Mutations in an antibody Fv modelled against a bacterial ABM domain-containing protein

The target, an ABM domain-containing protein: MLAIILEFDVIPGKEDAFREAWKETTKYIHTNFGSLGSRLHRDENGRFIAYAQWPDHETYKKEHDWSEEGIKCRERMRATLKSEKVTVLHKLDVDIDLLE

The starting Fv: VH: QVQLVQSGAEVKKPGASVKVSCKASGYTSTKRPVNWVRQAPGQGLEWMGDIYLGNGNTQYDKKFQGRVTMTRDTSISTAYMELSRLRSDDTAVYYCARYARSPPWGPPSFVWGQGTTVTVSS VL: DIQMTQSPSFLSASVGDRVTITCRASQGISFWLAWYQQKPEKAPKRLIYAAHLLDSGVPSRFSGSGSGTEFTLTISSLQPEDFATYYCQQTLSTPWTFGQGTKLEIK

In silico complex, binder last:
């Protein structure tokens, strides 16, 4: 199982719009692209950090055919970001898993 | 990297029809529309309509309703735009355009074909 | 249909100048706006989407701003290769509509 740590650089004042669009985009990715779930976090500096689970590296890196619905939610989310950059901070192979 | 390759230039007489093709290199997308946009000489860009390759559903701008037909052949990753009852003011470059495939968090990309010049002259 | 109005239609500037092109929508389109560059005999190239986000590989001298009905494209230091026609496009709804274009000439 692969865990991905992501950073999103959100425009000040657009945090709620980001949260809503991030939820929609993440649900779309889960349903259509085979992710195993995700969690959104705030760090001590207020940055948005997401944890995402994937079955393997192949499933994660695959280029996908986004539907019109998928493009709309993705672009709604990206419109809340300062730039196009979504930074992958870490790619982690899950070694020992003690989570419920 | 998706590339869109369009059919070659055409010269037509008024009243004829023209059919332009747009072939995607690589993987065939069925969930994304192929858009058709034209540009008359010295003029701006004009959206004509789109077609979804998976189900063949189309939307046409009202200016072209009744004269334009968009079709596809998914076996060769190709979309078609046919314009009938041509007039001299249909002289333009015709473009196809679409979203490229992308990873979940990769940057989006929107790709244009090279254009097809259609000249309508008596 | 949503009408897009660009100004100016024609602009002449020197290398190194700061250039601003404006685009107005006939109704609110939120952030659903793209900017395109088109060189003679070439297909349009998207520079900016979602009003402010640079497309991949676009130089940082290009920037976009605005929301709702008023939008701007800025080139912070004009280069010789920026000679082109620029279009705004609303992407909120079909039919997609474009501004009439701004032809940028380098003095």
């Amino acid at each position: 199982m692969l865990a991905i740590i992501l950073e999103f650089d959100v425009i000040p004042g657009k945090e709620d719009a980001f949260r809503e669009a991030w939820k929609e985009t993440t649900k779309y990715i889960h349903t259509n692209f085979g992710s195993l779930g995700s969690r959104l976090h705030r760090d001590e500096n207020g940055r948005f950090i997401a944890y995402a689970q994937w079955p393997d590296h192949e499933t994660y890196k695959k280029e996908h055919d986004w539907s019109e619905e998928g493009i709309k939610c993705r672009e709604r989310m990206r419109a809340t970001l300062k730039s196009e950059k979504v930074t992958v901070l870490h790619k982690l192979d899950v070694d020992i898993d003690l989570l419920e | 990297q998706v590339q869109l390759v369009q059919s070659g230039a055409e010269v037509k007489k008024p009243g004829a029809s023209v059919k332009v093709s747009c072939k995607a290199s690589g993987y065939t997308s069925t969930k994304r529309p192929v858009n058709w946009v034209r540009q008359a000489p010295g003029q701006g860009l004009e959206w004509m309509g789109d077609i979804y390759l998976g189900n063949g559903n189309t939307q046409y701008d009202k200016k072209f309703q009744g004269r334009v037909t968009m079709t596809r052949d998914t076996s060769i990753s190709t979309a078609y735009m046919e314009l009938s009852r041509l007039r001299s003011d249909d002289t333009a470059v015709y473009y196809c355009a679409r979203y490229a495939r992308s990873p979940p968090w990769g940057p989006p990309s929107f790709v244009w074909g090279q254009g097809t010049t259609v000249t309508v002259s008596s | 249909d949503i009408q897009m109005t660009q100004s100016p239609s024609f602009l002449s500037a020197s290398v190194g100048d700061r250039v601003t092109i404006t685009c107005r929508a006939s109704q609110g389109i939120s952030f659903w706006l793209a900017w395109y560059q088109q060189k003679p005999e070439k297909a349009p190239k998207r520079l900016i989407y979602a009003a402010h986000l640079l497309d991949s590989g676009v130089p940082s001298r290009f920037s976009g701003s605005g929301s709702g009905t008023e939008f701007t494209l800025t080139i912070s230091s004009l280069q010789p290769e920026d000679f082109a026609t620029y279009y705004c496009q609303q992407t909120l709804s079909t039919p997609w509509t474009f501004g009439q274009g701004t032809k940028l000439e380098i003095k």

Numbering is sequential along each chain. Binder residues are marked VH or VL, and unmarked residues belong to the target. All structures and outcomes here are computed, and none is confirmed by experiment.

The site centres on a target loop, Glu63 to Ser67, and the helix that follows it. CDR-H3 hydrogen-bonds to the loop and sets VH Trp105 against a hydrophobic patch that includes Leu6, Phe8, Ile29 and Met77. CDR-H1 meets the loop around Asp65, while VL covers the helix from Lys72 to Ala79 and the stretch beyond. Each mutant is compared with the current lead, initially the starting Fv.

1. The first mutant is VH R101E + VL L53Y. VH Arg101 lies against Glu63 and His64 and hydrogen-bonds to the Glu63 backbone, while VL Leu53 rests on Arg78 and Ser83. Bearing these substitutions, the binder is predicted to bind less strongly. No reliable pose emerges. A glutamate near Glu63 and Asp65 may be repelled, but the two mutations cannot be judged separately.

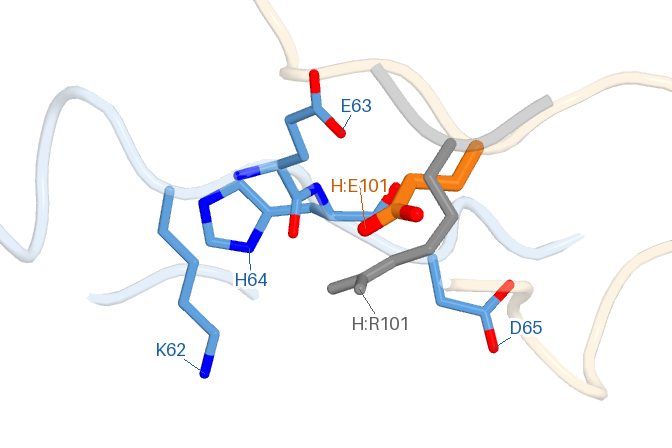
VH R101E, overlaid on the earlier design's pose, with the old side chain gray, the new one orange and target Lys62 to Asp65 blue. In every panel, a dashed line is a polar contact in that particular model; the text goes by what most predictions agree on, which may be fewer bonds.

2. Here VH Y99F + VL S56I is examined. VH Tyr99 contacts Ile71 and hydrogen-bonds to Glu75, and VL Ser56 only grazes Glu84. Predicted binding is diminished, and the mutant's placement is uncertain. Losing the tyrosine hydroxyl is a plausible cost, although the VL mutation may contribute.

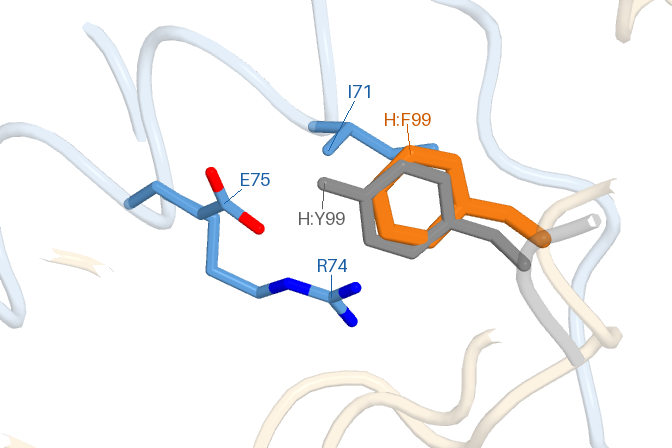
VH Y99F with target Ile71, Arg74 and Glu75.

3. VL L54Y puts an aromatic ring in place of a CDR-L2 leucine that just brushes Glu84. Computed binding goes down. There is no dependable pose, and so marginal a contact does not explain the loss.

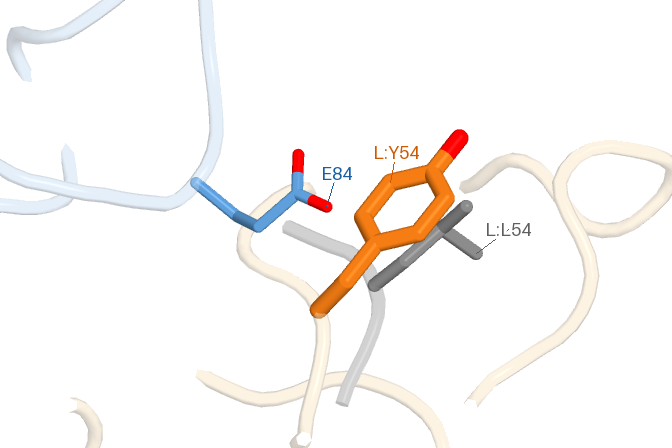
VL L54Y with target Glu84.

4. VL H52Y enlarges a CDR-L2 histidine that touches Ile11 and Ala79 and hydrogen-bonds to the Leu81 backbone. This variant is modelled as a weaker binder than the current lead. Its contacts are unresolved, but tyrosine may be too long to reproduce that hydrogen bond.

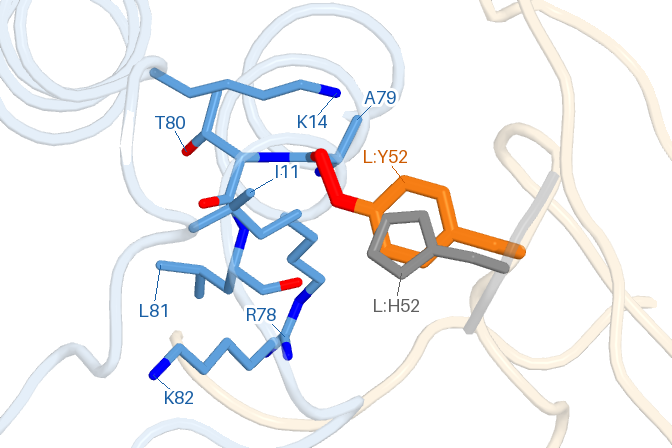
VL H52Y with target Ile11, Lys14 and Arg78 to Lys82.

5. VH S102A removes a hydroxyl from CDR-H3. The serine hydrogen-bonds to His64 and Trp66 through its backbone, and to Trp66 and Arg74 through its side chain. Given this mutation, the variant is expected to fall short of the current lead. It cannot be placed with confidence, but the hydroxyl's bonds may matter in the starting form of this loop.

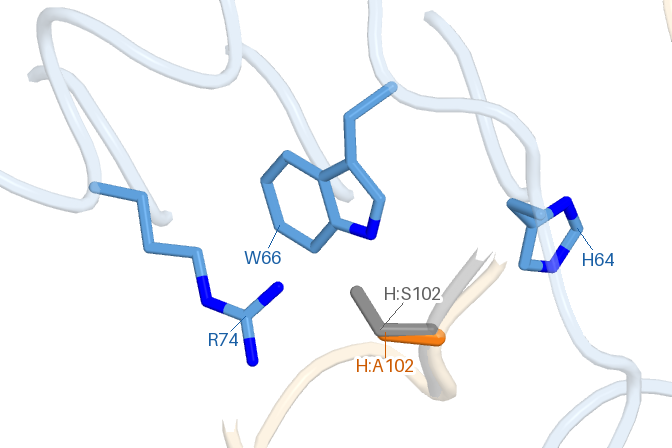
VH S102A with target His64, Trp66 and Arg74.

6. VL H52D puts an acid in place of the histidine that meets Ile11, Ala79 and Leu81. The predicted binding outlook is negative, and the pose is uncertain. Aspartate has no ring to pack and ordinarily no hydrogen to donate. Taken with the tyrosine mutant, this suggests that both the size and the bonding geometry of histidine suit this spot.

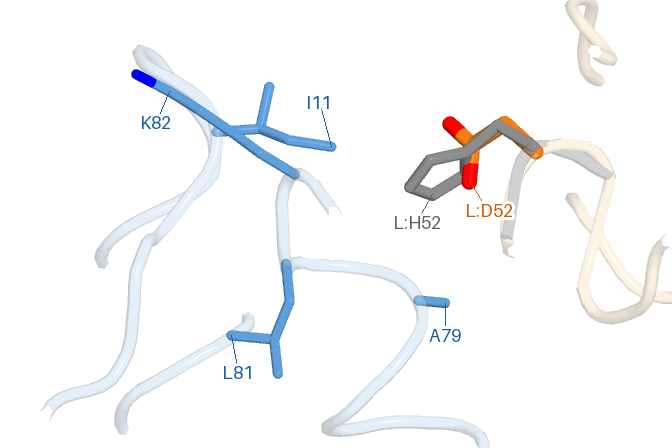
VL H52D, overlaid on the earlier design's pose, with target Ile11, Ala79, Leu81 and Lys82.

7. VH R101Q + VH G106D alters the arginine beside Glu63 and His64, along with a glycine whose backbone hydrogen-bonds to Arg78. With both substitutions, the binder is predicted to hold the target less strongly. No trustworthy contacts are available. The pair makes CDR-H3 more negative near an acidic loop and may restrict its backbone, so either mutation could be responsible.

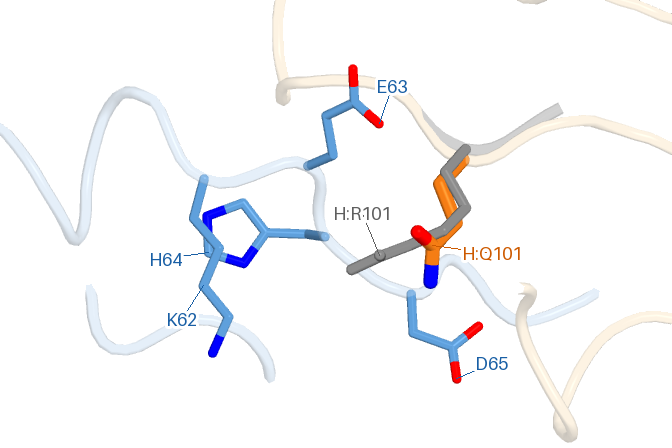
VH R101Q with target Lys62, Glu63, His64 and Asp65.

8. Next, VH P104V is examined. This CDR-H3 proline sits against Ile29, Trp54 and His64. Modelled binding is enhanced, and the mutant becomes the current lead. Valine keeps Ile29 and Trp54, while neighbouring VH Trp105 trades Thr25 for Tyr60 and Val86. VH Pro108 loses Arg78, and VL His52 loses Ile11. Removing the proline ring probably lets the tryptophan settle better while keeping its neighbour hydrophobic.

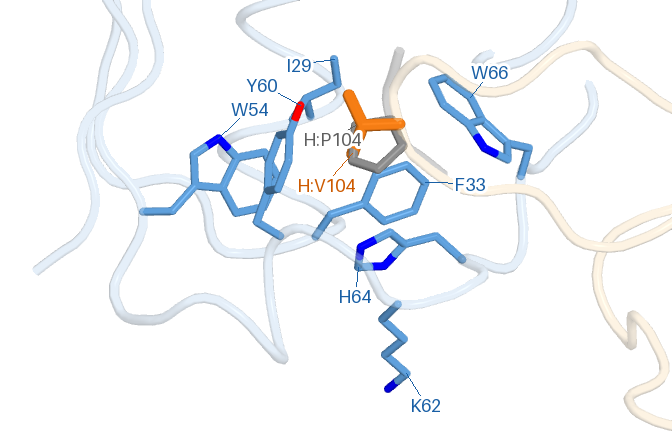
VH P104V with target residues including Ile29, Trp54, Tyr60 and His64.

9. VH S102A + VL S56R changes two serines, the first bonded to His64, Trp66 and Arg74, the second now without a lasting target contact. The variant is expected to surpass the current lead in binding, and both mutations are carried forward. Alanine retains both backbone hydrogen bonds, the arginine finds no steady partner, and VH Val104 and VH Trp105 lose Ile29. These contacts do not explain the gain. Since VH S102A alone is unfavourable in mutant 5, either VH Val104 changes what the loop prefers or the arginine helps indirectly.

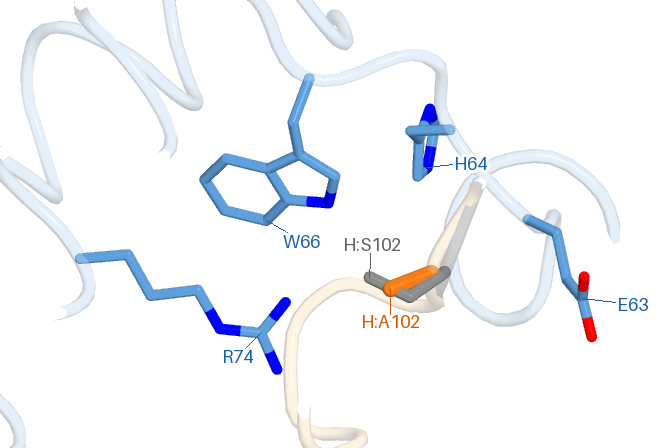
VH S102A with target Glu63, His64, Trp66 and Arg74.

10. VH P108I replaces another CDR-H3 proline, which now rests on Arg74. The predicted binding outlook is positive, and this becomes the current lead. Isoleucine reaches Trp66 as well as Arg74. VH Val104 and VH Trp105 regain Ile29, and the VH Val104 backbone bonds to Arg74, although VH Pro107 loses Glu84. The larger hydrophobic side chain appears to fill space between the target's loop and helix.

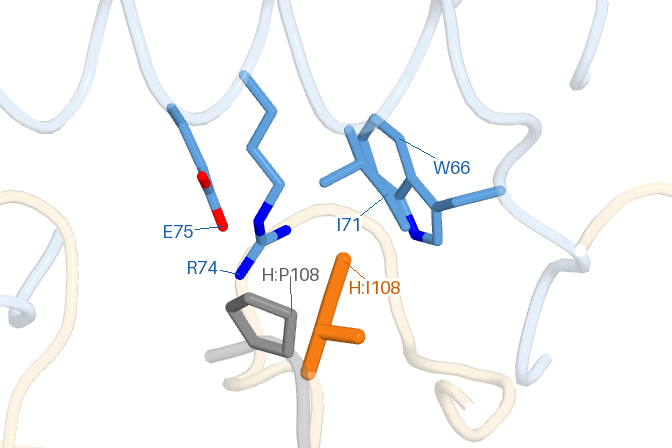
VH P108I with target Trp66, Ile71, Arg74 and Glu75.

11. VH S29L replaces a CDR-H1 serine that hydrogen-bonds to Asp65. Bearing leucine here, the binder is predicted to bind less strongly. The new side chain makes no lasting contact, so the likely cost is a polar bond lost with nothing in return.

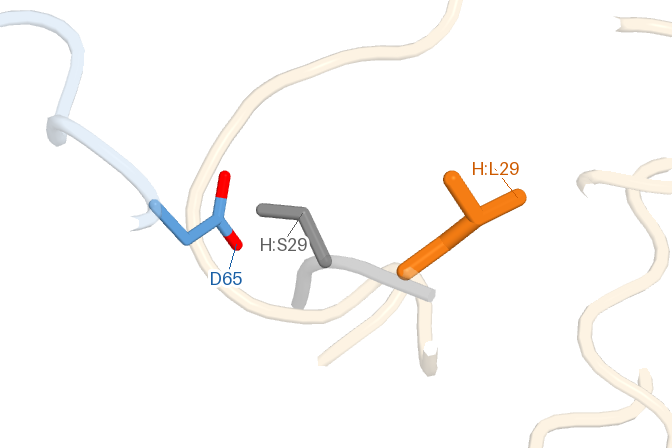
VH S29L with target Asp65.

12. Here VH Y99N is examined, shortening a tyrosine that leans on Ile71 in the current lead. Computed binding is greatly diminished, and no reliable pose is found. Asparagine is probably too small and polar to replace the ring against this hydrophobic helix residue.

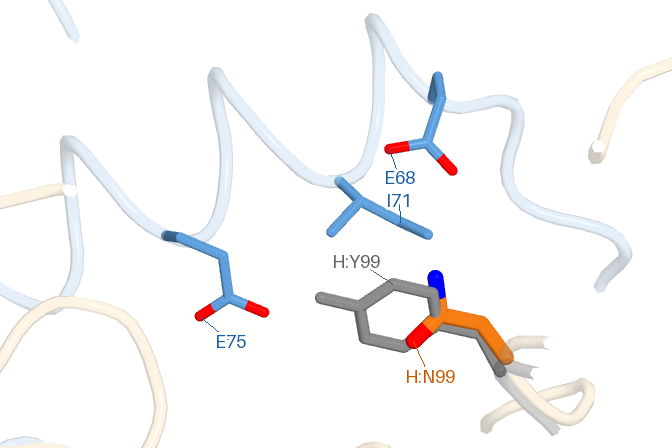
VH Y99N with target Glu68, Ile71 and Glu75.

13. VH A102V + VH I108L changes the alanine whose backbone bonds to His64 and Trp66, and the isoleucine lying on Trp66 and Arg74. Predicted binding goes down. Valine keeps the backbone bonds and adds packing against Trp66, leucine shifts to Ile71 and Glu75, and VH Thr30 gains a backbone bond to Asp65. New contacts need not mean a better fit: valine may crowd the loop, or leucine may miss the isoleucine's niche.

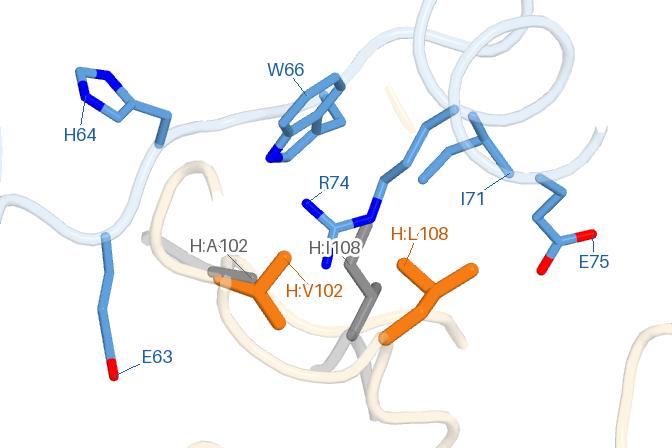
VH A102V + VH I108L with target Glu63, His64, Trp66, Ile71, Arg74 and Glu75.

14. VH R32Q neutralises a CDR-H1 arginine that now stretches across Trp66, Ser67, Glu68 and Ile71. This variant is modelled as a stronger binder than the current lead and replaces it. Glutamine touches Trp66 and hydrogen-bonds to the backbones of Trp66 and Ser67. A shorter amide seems to match this exposed backbone better than a long cation, despite the nearby acids.

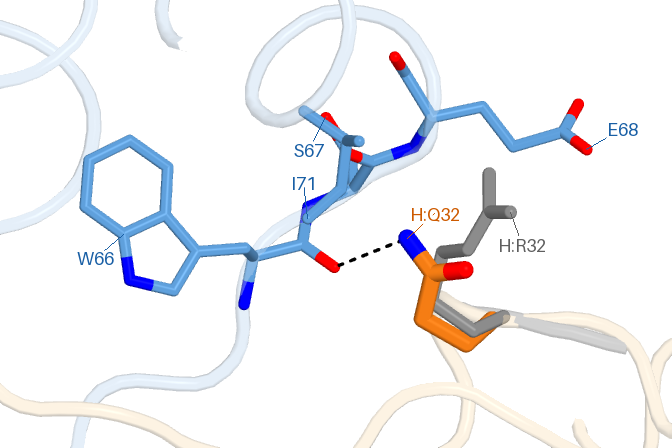
VH R32Q with target Trp66, Ser67, Glu68 and Ile71.

15. VL R56S restores serine in place of an arginine with no steady target contact. The variant is expected to roughly equal the current lead in binding, so the arginine stays. Serine is likewise unengaged, though VH Val104 picks up Tyr60. The arginine thus looks dispensable, which points to VH S102A as the useful part of mutant 9, although the background has since changed.

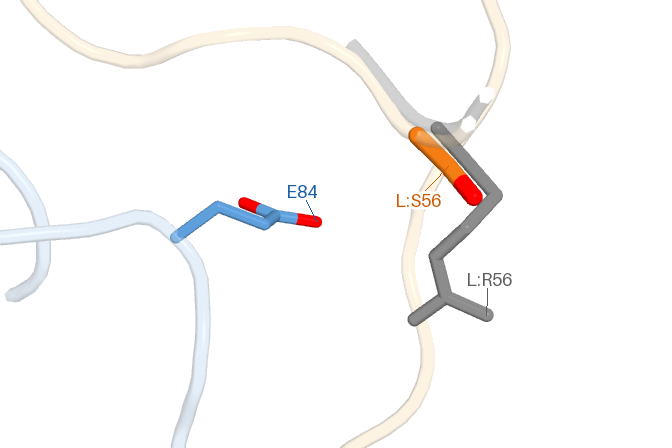
VL R56S with target Glu84.

The best design is mutant 14, carrying VH R32Q + VH S102A + VH P104V + VH P108I + VL S56R. It has a confidently modelled interface and is predicted to bind far better than the start.

Its sequence: VH: QVQLVQSGAEVKKPGASVKVSCKASGYTSTKQPVNWVRQAPGQGLEWMGDIYLGNGNTQYDKKFQGRVTMTRDTSISTAYMELSRLRSDDTAVYYCARYARAPVWGPISFVWGQGTTVTVSS VL: DIQMTQSPSFLSASVGDRVTITCRASQGISFWLAWYQQKPEKAPKRLIYAAHLLDRGVPSRFSGSGSGTEFTLTISSLQPEDFATYYCQQTLSTPWTFGQGTKLEIK

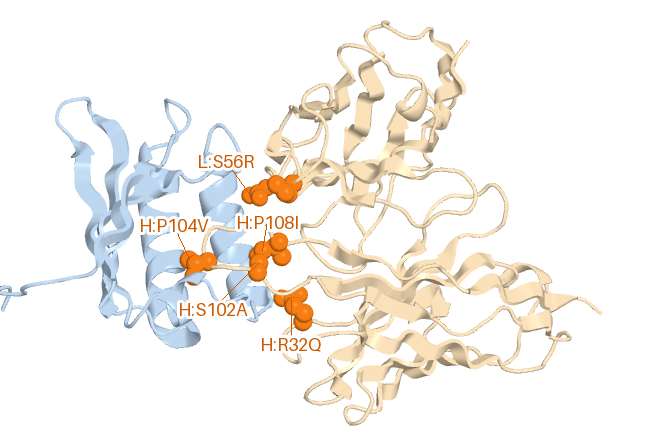
The whole final complex, with the target pale blue, the binder pale orange and side chains that differ from the start as orange spheres.

The predictions favor a hydrophobic CDR-H3, with VH Trp105 on the patch around Leu6 and Phe8, valine at VH 104 against Ile29 and Trp54, and isoleucine at VH 108 against Trp66, Ile71 and Arg74. VH 102 bonds through its backbone and seems best kept small, with alanine favored only in designs that carry VH Val104. Tyrosine at VH 99 covers Ile71.

Along the target's loop, they favor polar partners: serine at VH 29, glutamine at VH 32, and arginine at VH 101, which forms a salt bridge with Asp65 in the best design. On the helix, VL Phe31 and VL Trp32 supply aromatic packing, and VL His52 bonds to the Leu81 backbone just beyond, while VL 56 accepts serine or arginine.

The predictions argue against asparagine at VH 99 most strongly, and also against leucine at VH 29, tyrosine at VL 54, and tyrosine or aspartate at VL 52. Acidic residues in CDR-H3 look unfavorable too, though that evidence comes only from paired mutations.